Binder substitutions on a helical face of bacteriohemerythrin

The starting design was a 67-residue helical minibinder that rested its first two helices, and the loop after the second, against helices of its target, bacteriohemerythrin. Every structure and binding outcome described here was computed, not measured.

Target sequence: MKNPVFIVWNDKYSVGNDDLDGHHKAIISIINDLYSAIQQQSADSNLKVLLDRLIKYTIYHFKYEEALMEKHSYPGLADHKIVHAQMVKKTTELVNQANNATMYHKDDVASSSMTFLKKWWLDHICVIDVKYKPFLGV

Starting binder sequence: QSVGSRMPRLLLRLLDAAQRLSRDGSRRARRIAARVSRAIDRAIDVAGRATPRTADRLERLVDRILN

Modelled complex:
């Protein structure tokens, strides 16, 4: 039986930019891979690699997004950068927790991490990112 | 293909390579991983500002590392 898809892309998540939407779909795909690996009880080394993939793609995406916001003089850029920096910090903490987790706390850390990732990314895309749409030329 | 679609695909190829090299763990794999890591840093550094020439250079580098 196939593992359920943790986050299903919905067209309402679109920010009206094909490249940014592509980034968001890739991030969702990495999060779904992480969820599937946890459900299949994959080795800790695989979970750590998927988290490293997530943080590096996230940093790429944030820098890309900020470059576009700067190019288009989005007035909320400074506040948006603060939100991005906080997420990079939190994602780094998740990587560190995965590196240091013991068997006694492993399921709790995994569950809270997946809940956080899903909520943060969907809220960020649907509430925060949507605000730059009028400025990015759509 | 536009630079906007090429660069994310190249980044994913680099991240895939980093994953395989991490599992290998050999001295050779660690040296190659350093090159992959610098290429990832380059892709991040030019995010949203990469030119077609930059994308071409990175793609050739990825091909050399992976082949």
């Amino acid at each position: 039986m196939k593992n359920p898809v943790f986050i299903v892309w919905n067209d309402k998540y679109s920010v009206g930019n094909d490249d940014l939407d592509g980034h968001h779909k890739a991030i969702i795909s990495i999060i779904n891979d992480l969820y599937s690996a946890i459900q299949q009880q994959s080795a800790d080394s695989n979970l750590k690699v998927l988290l490293d993939r997530l943080i590096k793609y996230t940093i790429y995406h944030f820098k890309y997004e900020e470059a576009l916001m700067e190019k288009h003089s989005y007035p909320g850029l400074a506040d948006h950068k603060i939100v991005h920096a906080q997420m990079v910090k939190k994602t780094t903490e998740l990587v560190n927790q995965a590196n240091n987790a013991t068997m006694y706390h492993k399921d709790d850390v995994a569950s809270s991490s997946m809940t956080f990732l899903k909520k943060w990314w969907l809220d960020h895309i649907c509430v925060i990112d949507v605000k730059y749409k009028p400025f990015l030329g759509v | 293909q536009s630079v906007g679609s090429r660069m994310p695909r190249l980044l994913l190829r680099l991240l895939d390579a980093a994953q395989r090299l991490s599992r290998d763990g050999s001295r050779r794999a660690r040296r190659i991983a350093a090159r992959v890591s610098r290429a990832i840093d380059r892709a991040i550094d030019v995010a949203g500002r990469a030119t077609p020439r930059t994308a071409d250079r990175l793609e050739r580098l990825v091909d050399r590392i992976l082949n």

Along binder helix 1, Pro8 lay against target His23 and Tyr60, Leu11 against Tyr57 and Tyr60, Leu12 against Tyr57, Leu15 against Arg53 and Lys56, and Gln19 against Val49. Binder Asp16 formed a salt bridge with target Arg53. From helix 2, Ile44 met target Ile59, Tyr60 and Lys63. In the loop, Ala47 nestled against target Tyr60, Lys63 and Tyr64, while Arg49 touched target Ala67 and paired with Glu70. Each mutant was built on the working design, the best so far, and compared with it. All substitutions were in the binder.

Given Gly4Tyr, Leu12Tyr, Leu15Asp and Arg49Leu, the first mutant was expected to fall far short of the working design in binding. It could not be placed reliably on the target. Aspartate put a charge where leucine had lain along target Arg53 and Lys56, and binder Leu49 could form no salt bridge, but the individual costs could not be separated.

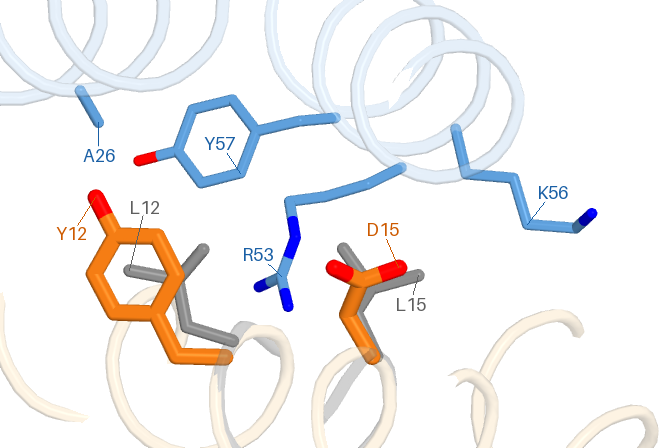
Leu12Tyr and Leu15Asp, overlaid on the earlier pose near target Arg53, Lys56 and Tyr57, with old side chains gray, new ones orange and target residues blue. In every panel, a dashed line is a polar contact in that particular model; the text follows the consensus of the predictions, so the two can differ.

With Arg23Lys, Ile40Val, Ala47Gly and Gly48Ala, predicted affinity diminished. Binder Val40 and Ala48 settled against target Lys56 and Tyr64 respectively, and hydrogen bonds appeared to target Asp19 and His23. However, binder Gly47 only grazed target Tyr60, and binder Ile44 left that ring for Lys56. Losing the alanine methyl group and this packing may have outweighed the gains.

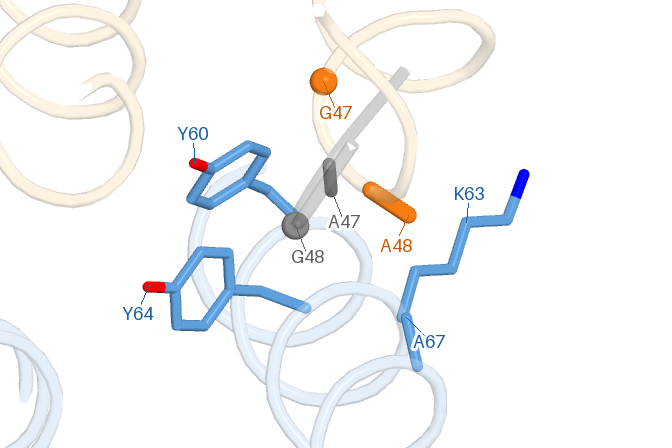
Ala47Gly and Gly48Ala beside target Tyr60, Lys63, Tyr64 and Ala67.

After Ser5Ala, Leu15Gly, Arg23Met and Gly48Leu, the binder showed a large loss in computed affinity. No dependable pose emerged. Glycine removed the side chain covering target Arg53 and Lys56 and tends to loosen helices, although the added bulk at loop position 48 could also have been responsible.

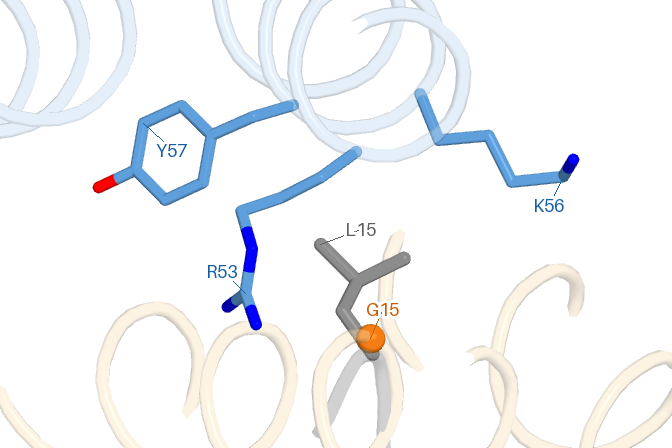
Leu15Gly, overlaid on the earlier pose near target Arg53, Lys56 and Tyr57.

Modelled binding after Ala43Ile improved. Alanine on helix 2 had scarcely reached target Tyr60, whereas isoleucine packed against it. The larger hydrocarbon side chain probably filled spare room beside the aromatic ring and buried more nonpolar surface. This mutant became the working design.

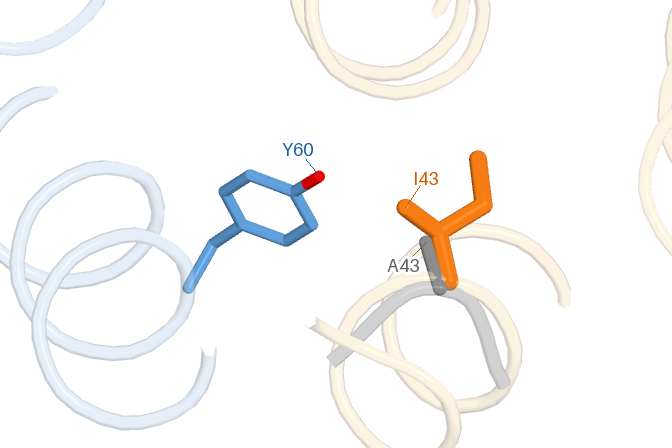
Ala43Ile beside target Tyr60.

Met7Ala, Leu11Phe, Ile40Phe and Arg49Met appeared to leave predicted affinity much lower. The binder's position became uncertain. In the working design, Met7 and Leu11 both leaned on target Tyr60, so shrinking one while enlarging the other may have spoiled the fit, though neither was tested alone.

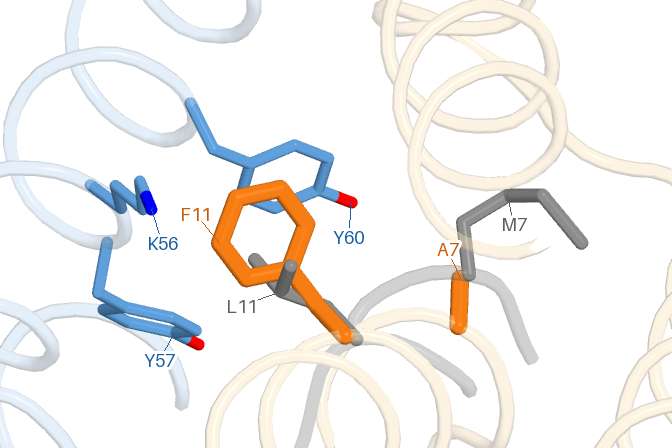
Leu11Phe and Met7Ala near target Lys56, Tyr57 and Tyr60.

The computed interaction between the target and the Gly48Val mutant suffered greatly. The loop glycine had only brushed target Tyr64 and Ala67; valine instead met Tyr60, with the binder in a different pose. Glycine fits tight spaces and backbone angles that branched valine cannot, and either property might explain the shift.

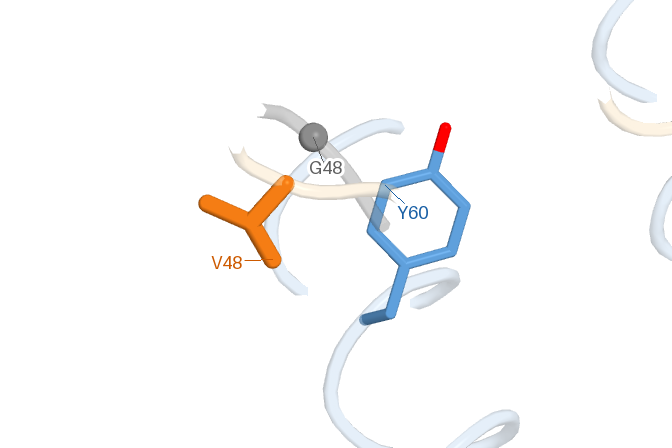
Gly48Val near target Tyr60, with the old binder laid onto the new pose.

Given Gly4Ser, Asp16Gln, Ile44Tyr and Gly48Leu, the mutant was expected to bind far less well than the working design. No convincing arrangement was found. Glutamine lacked the charge that had paired with target Arg53, while larger residues at binder positions 44 and 48 may have crowded the interface.

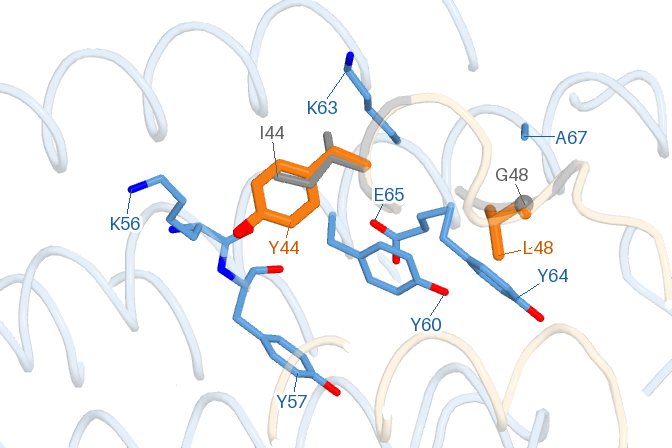
Ile44Tyr and Gly48Leu, overlaid on the earlier pose near target Tyr60, Lys63, Tyr64 and Ala67.

With Leu12Ile, Leu15Tyr, Asp16Glu and Ala47Met, predicted affinity fell sharply, and the pose was unresolved. The substitutions at 12 and 16 conserved their chemistry. Likelier culprits were the ring facing target Arg53 and Lys56 and the long methionine in alanine's snug site.

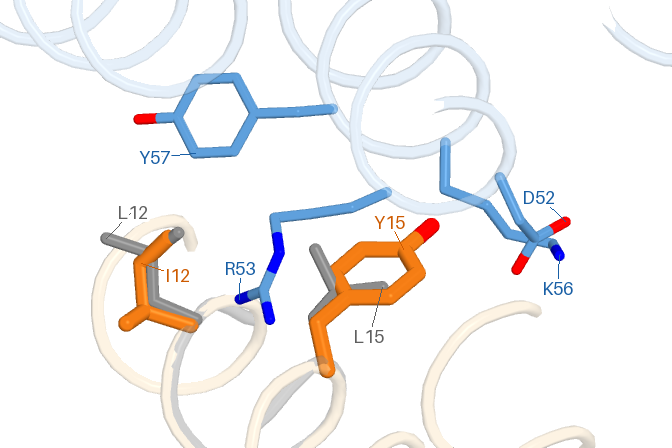
Leu15Tyr and Leu12Ile, overlaid on the earlier pose near target Arg53, Lys56 and Tyr57.

After Leu12Gln, the binder showed approximate parity in predicted affinity with the working design. Glutamine lay against target Tyr57 as leucine had, and binder Ile40 gained packing against target Lys56. Position 12 apparently did not require a fully nonpolar side chain. The working design nevertheless stayed as it was.

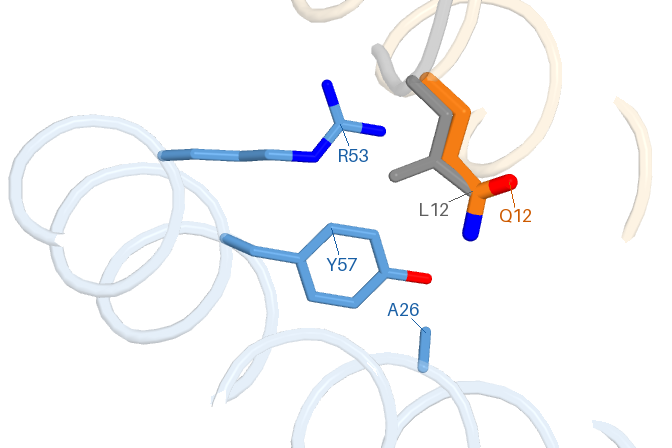
Leu12Gln near target Ala26, Arg53 and Tyr57.

Modelled binding after Ser5Asp, Ile44Val, Asp45Ala and Ala47Glu deteriorated severely, with no trustworthy placement. Valine shortened a packing side chain on helix 2. Glutamate might seem a natural partner for target Lys63, but fitting its bulk and charge beside Tyr60 and Tyr64 was plausibly too costly.

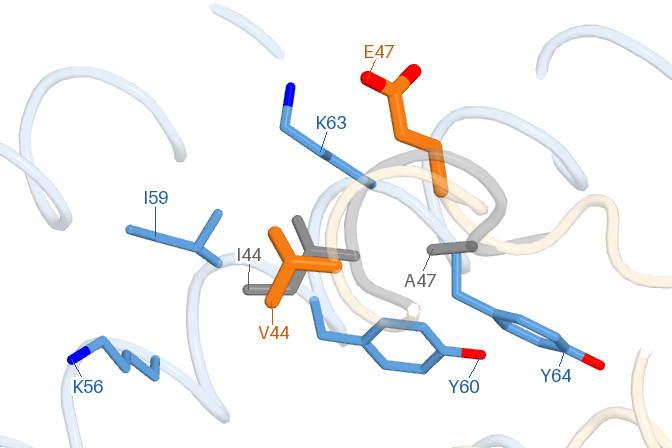
Ala47Glu and Ile44Val near target Ile59, Tyr60, Lys63 and Tyr64.

Gly4Arg, Pro8Trp, Ile44Ala and Gly48Met seemed to leave computed affinity far lower. No clear binding mode remained to show why. Three compact residues had become large, including the proline against target His23, Tyr57 and Tyr60, while helix 2 had lost hydrophobic bulk.

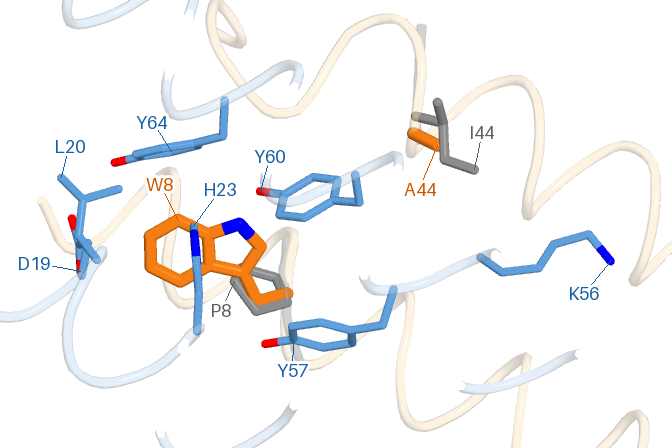
Pro8Trp and Ile44Ala, overlaid on the earlier pose near target His23, Tyr57 and Tyr60.

The predicted interaction of the Ala47Leu mutant with the target suffered badly. This substitution alone was enough to leave the pose undefined. Since both residues are nonpolar, size was the likely problem: the space among target Tyr60, Lys63 and Tyr64 seemed to admit little more than a methyl group.

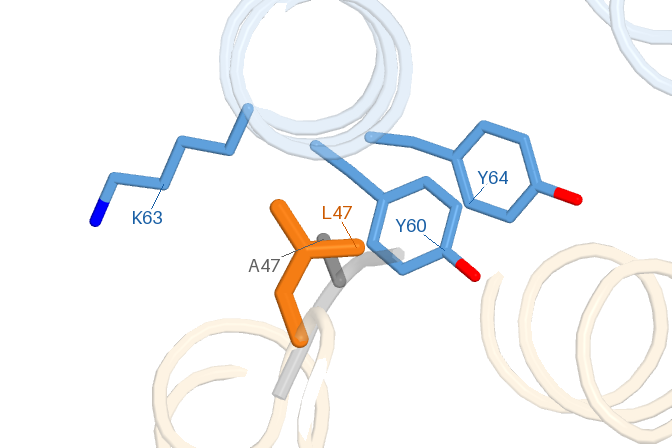
Ala47Leu beside target Tyr60, Lys63 and Tyr64.

Given Pro8Asp, Leu12Gln, Gly25Ser and Glu59Asp, the mutant was expected to surpass the working design in binding. Where proline had only packed, binder Asp8 hydrogen-bonded to target Tyr57 and made a backbone hydrogen bond with Tyr60. Binder Gln12 now hydrogen-bonded to target Arg53. Tyrosine hydroxyls and arginine are good donors for such oxygen-bearing side chains. Binder Leu15 also gained packing against target Tyr57, while binder Met7 lost its hold on Tyr60.

Binder positions 25, in a loop, and 59, on helix 3, had no lasting target contact. Because Leu12Gln alone had been neutral, Asp8 or the pair together plausibly brought the gain, although no mutant isolated this. All four substitutions joined Ala43Ile in the working design.

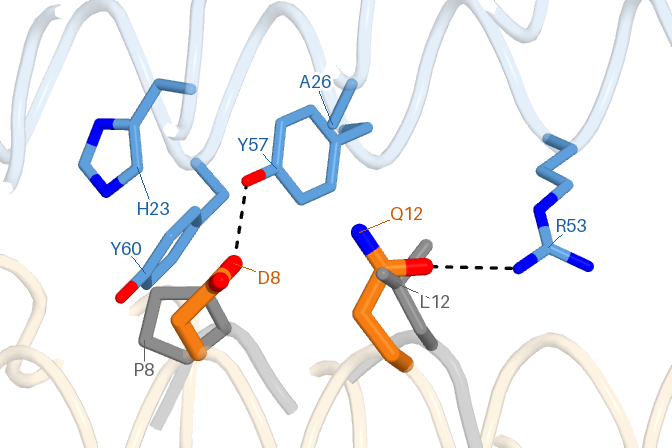
Pro8Asp and Leu12Gln near target His23, Arg53, Tyr57 and Tyr60.

With Asp8Ser, Leu11Ser, Leu15Tyr and Ala47Leu, predicted affinity dropped steeply, and the binder found no secure seat. Ala47Leu had already been damaging alone. The short serines may also have given up hydrogen bonding and packing at target Tyr57 and Tyr60.

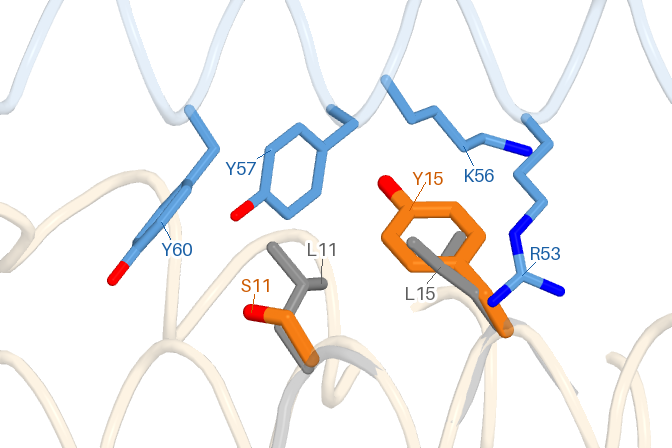
Leu15Tyr and Leu11Ser, overlaid on the earlier pose near target Arg53, Lys56, Tyr57 and Tyr60.

After Leu11Ser, Leu15Tyr, Ala47Leu and Arg49Lys, the binder showed a large loss in modelled affinity, again without a reliable pose. Keeping Asp8, and a positive charge at 49 for target Glu70, did not offset the three substitutions shared with the preceding mutant.

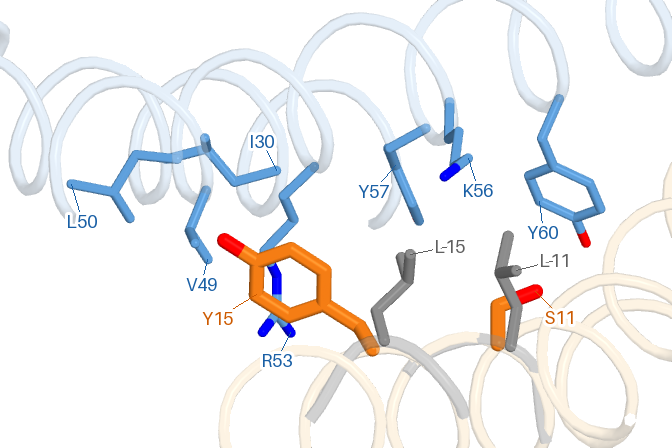
Leu15Tyr and Leu11Ser, overlaid on the earlier pose near target Val49, Leu50, Arg53, Lys56, Tyr57 and Tyr60.

Computed binding after Ser5His remained comparable. Near the start of helix 1, serine and histidine both merely skimmed target Asp19, suggesting a peripheral position. The substitution was not kept.

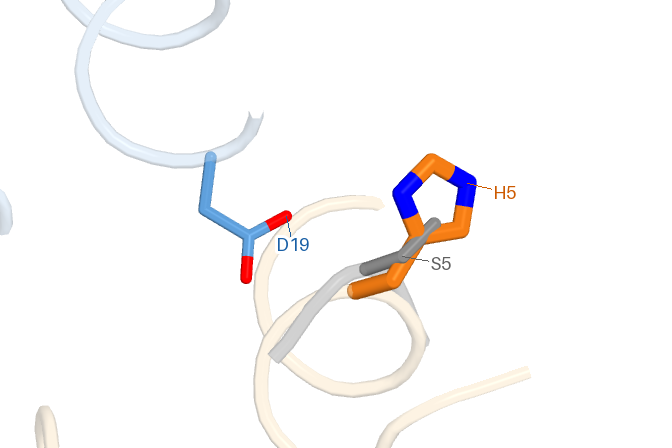
Ser5His beside target Asp19.

Asp8Pro, Leu11Phe, Gln19Ile and Ile44Ser appeared to leave predicted affinity much lower. Proline gave up the hydrogen bonds to target Tyr57 and Tyr60. Binder Ile19 still met target Val49 but lacked glutamine's hydrogen bond to Arg53, and binder Gln12 lost its own. Binder Phe11 and Ser44 still touched target Tyr60, yet binder Leu15 slipped off target Tyr57, and Ala47 off Lys63. The remaining packing apparently could not replace the polar network.

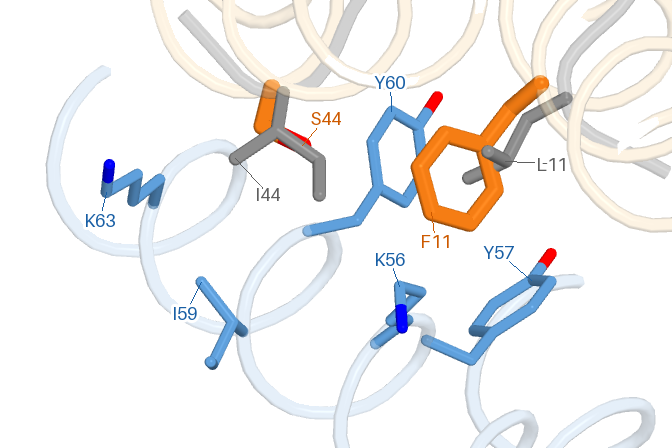
Leu11Phe and Ile44Ser near target Lys56, Tyr57, Ile59, Tyr60 and Lys63.

The best design overall carried Pro8Asp, Leu12Gln, Gly25Ser, Ala43Ile and Glu59Asp. It had a confidently modelled interface and was predicted to bind far better than the start.

Final binder sequence: QSVGSRMDRLLQRLLDAAQRLSRDSSRRARRIAARVSRAIDRIIDVAGRATPRTADRLDRLVDRILN

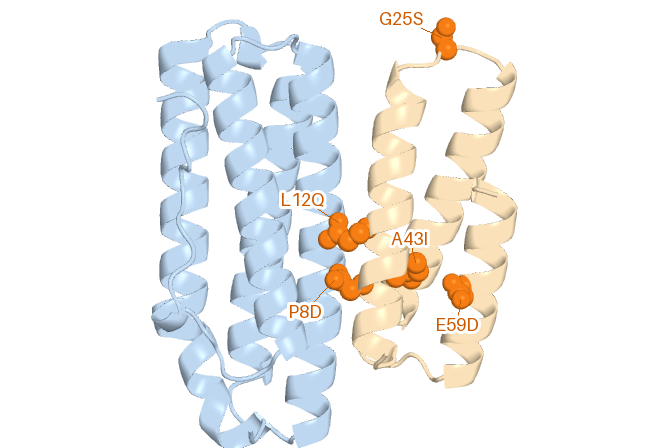
The whole final complex, with the target pale blue, the binder pale orange and side chains that differ from the start as orange spheres.

The predictions favored a binder that covered target Tyr57 and Tyr60 with aliphatic side chains: leucine at 11 and 15, and isoleucine at 43 and 44, with Ala43Ile the only gain traced to a single substitution. Around this patch they favored polar partners, namely binder Asp8 for the tyrosines, Gln12, Asp16 and Gln19 for target Arg53, and Arg49 for target Glu70. In the loop, they favored keeping Ala47 and Gly48, where added bulk was the clearest thing to avoid. Replacing Leu11, Leu15 or Ile44, or stripping away the hydrogen bonds, was also disfavored, though that evidence came only from combined substitutions.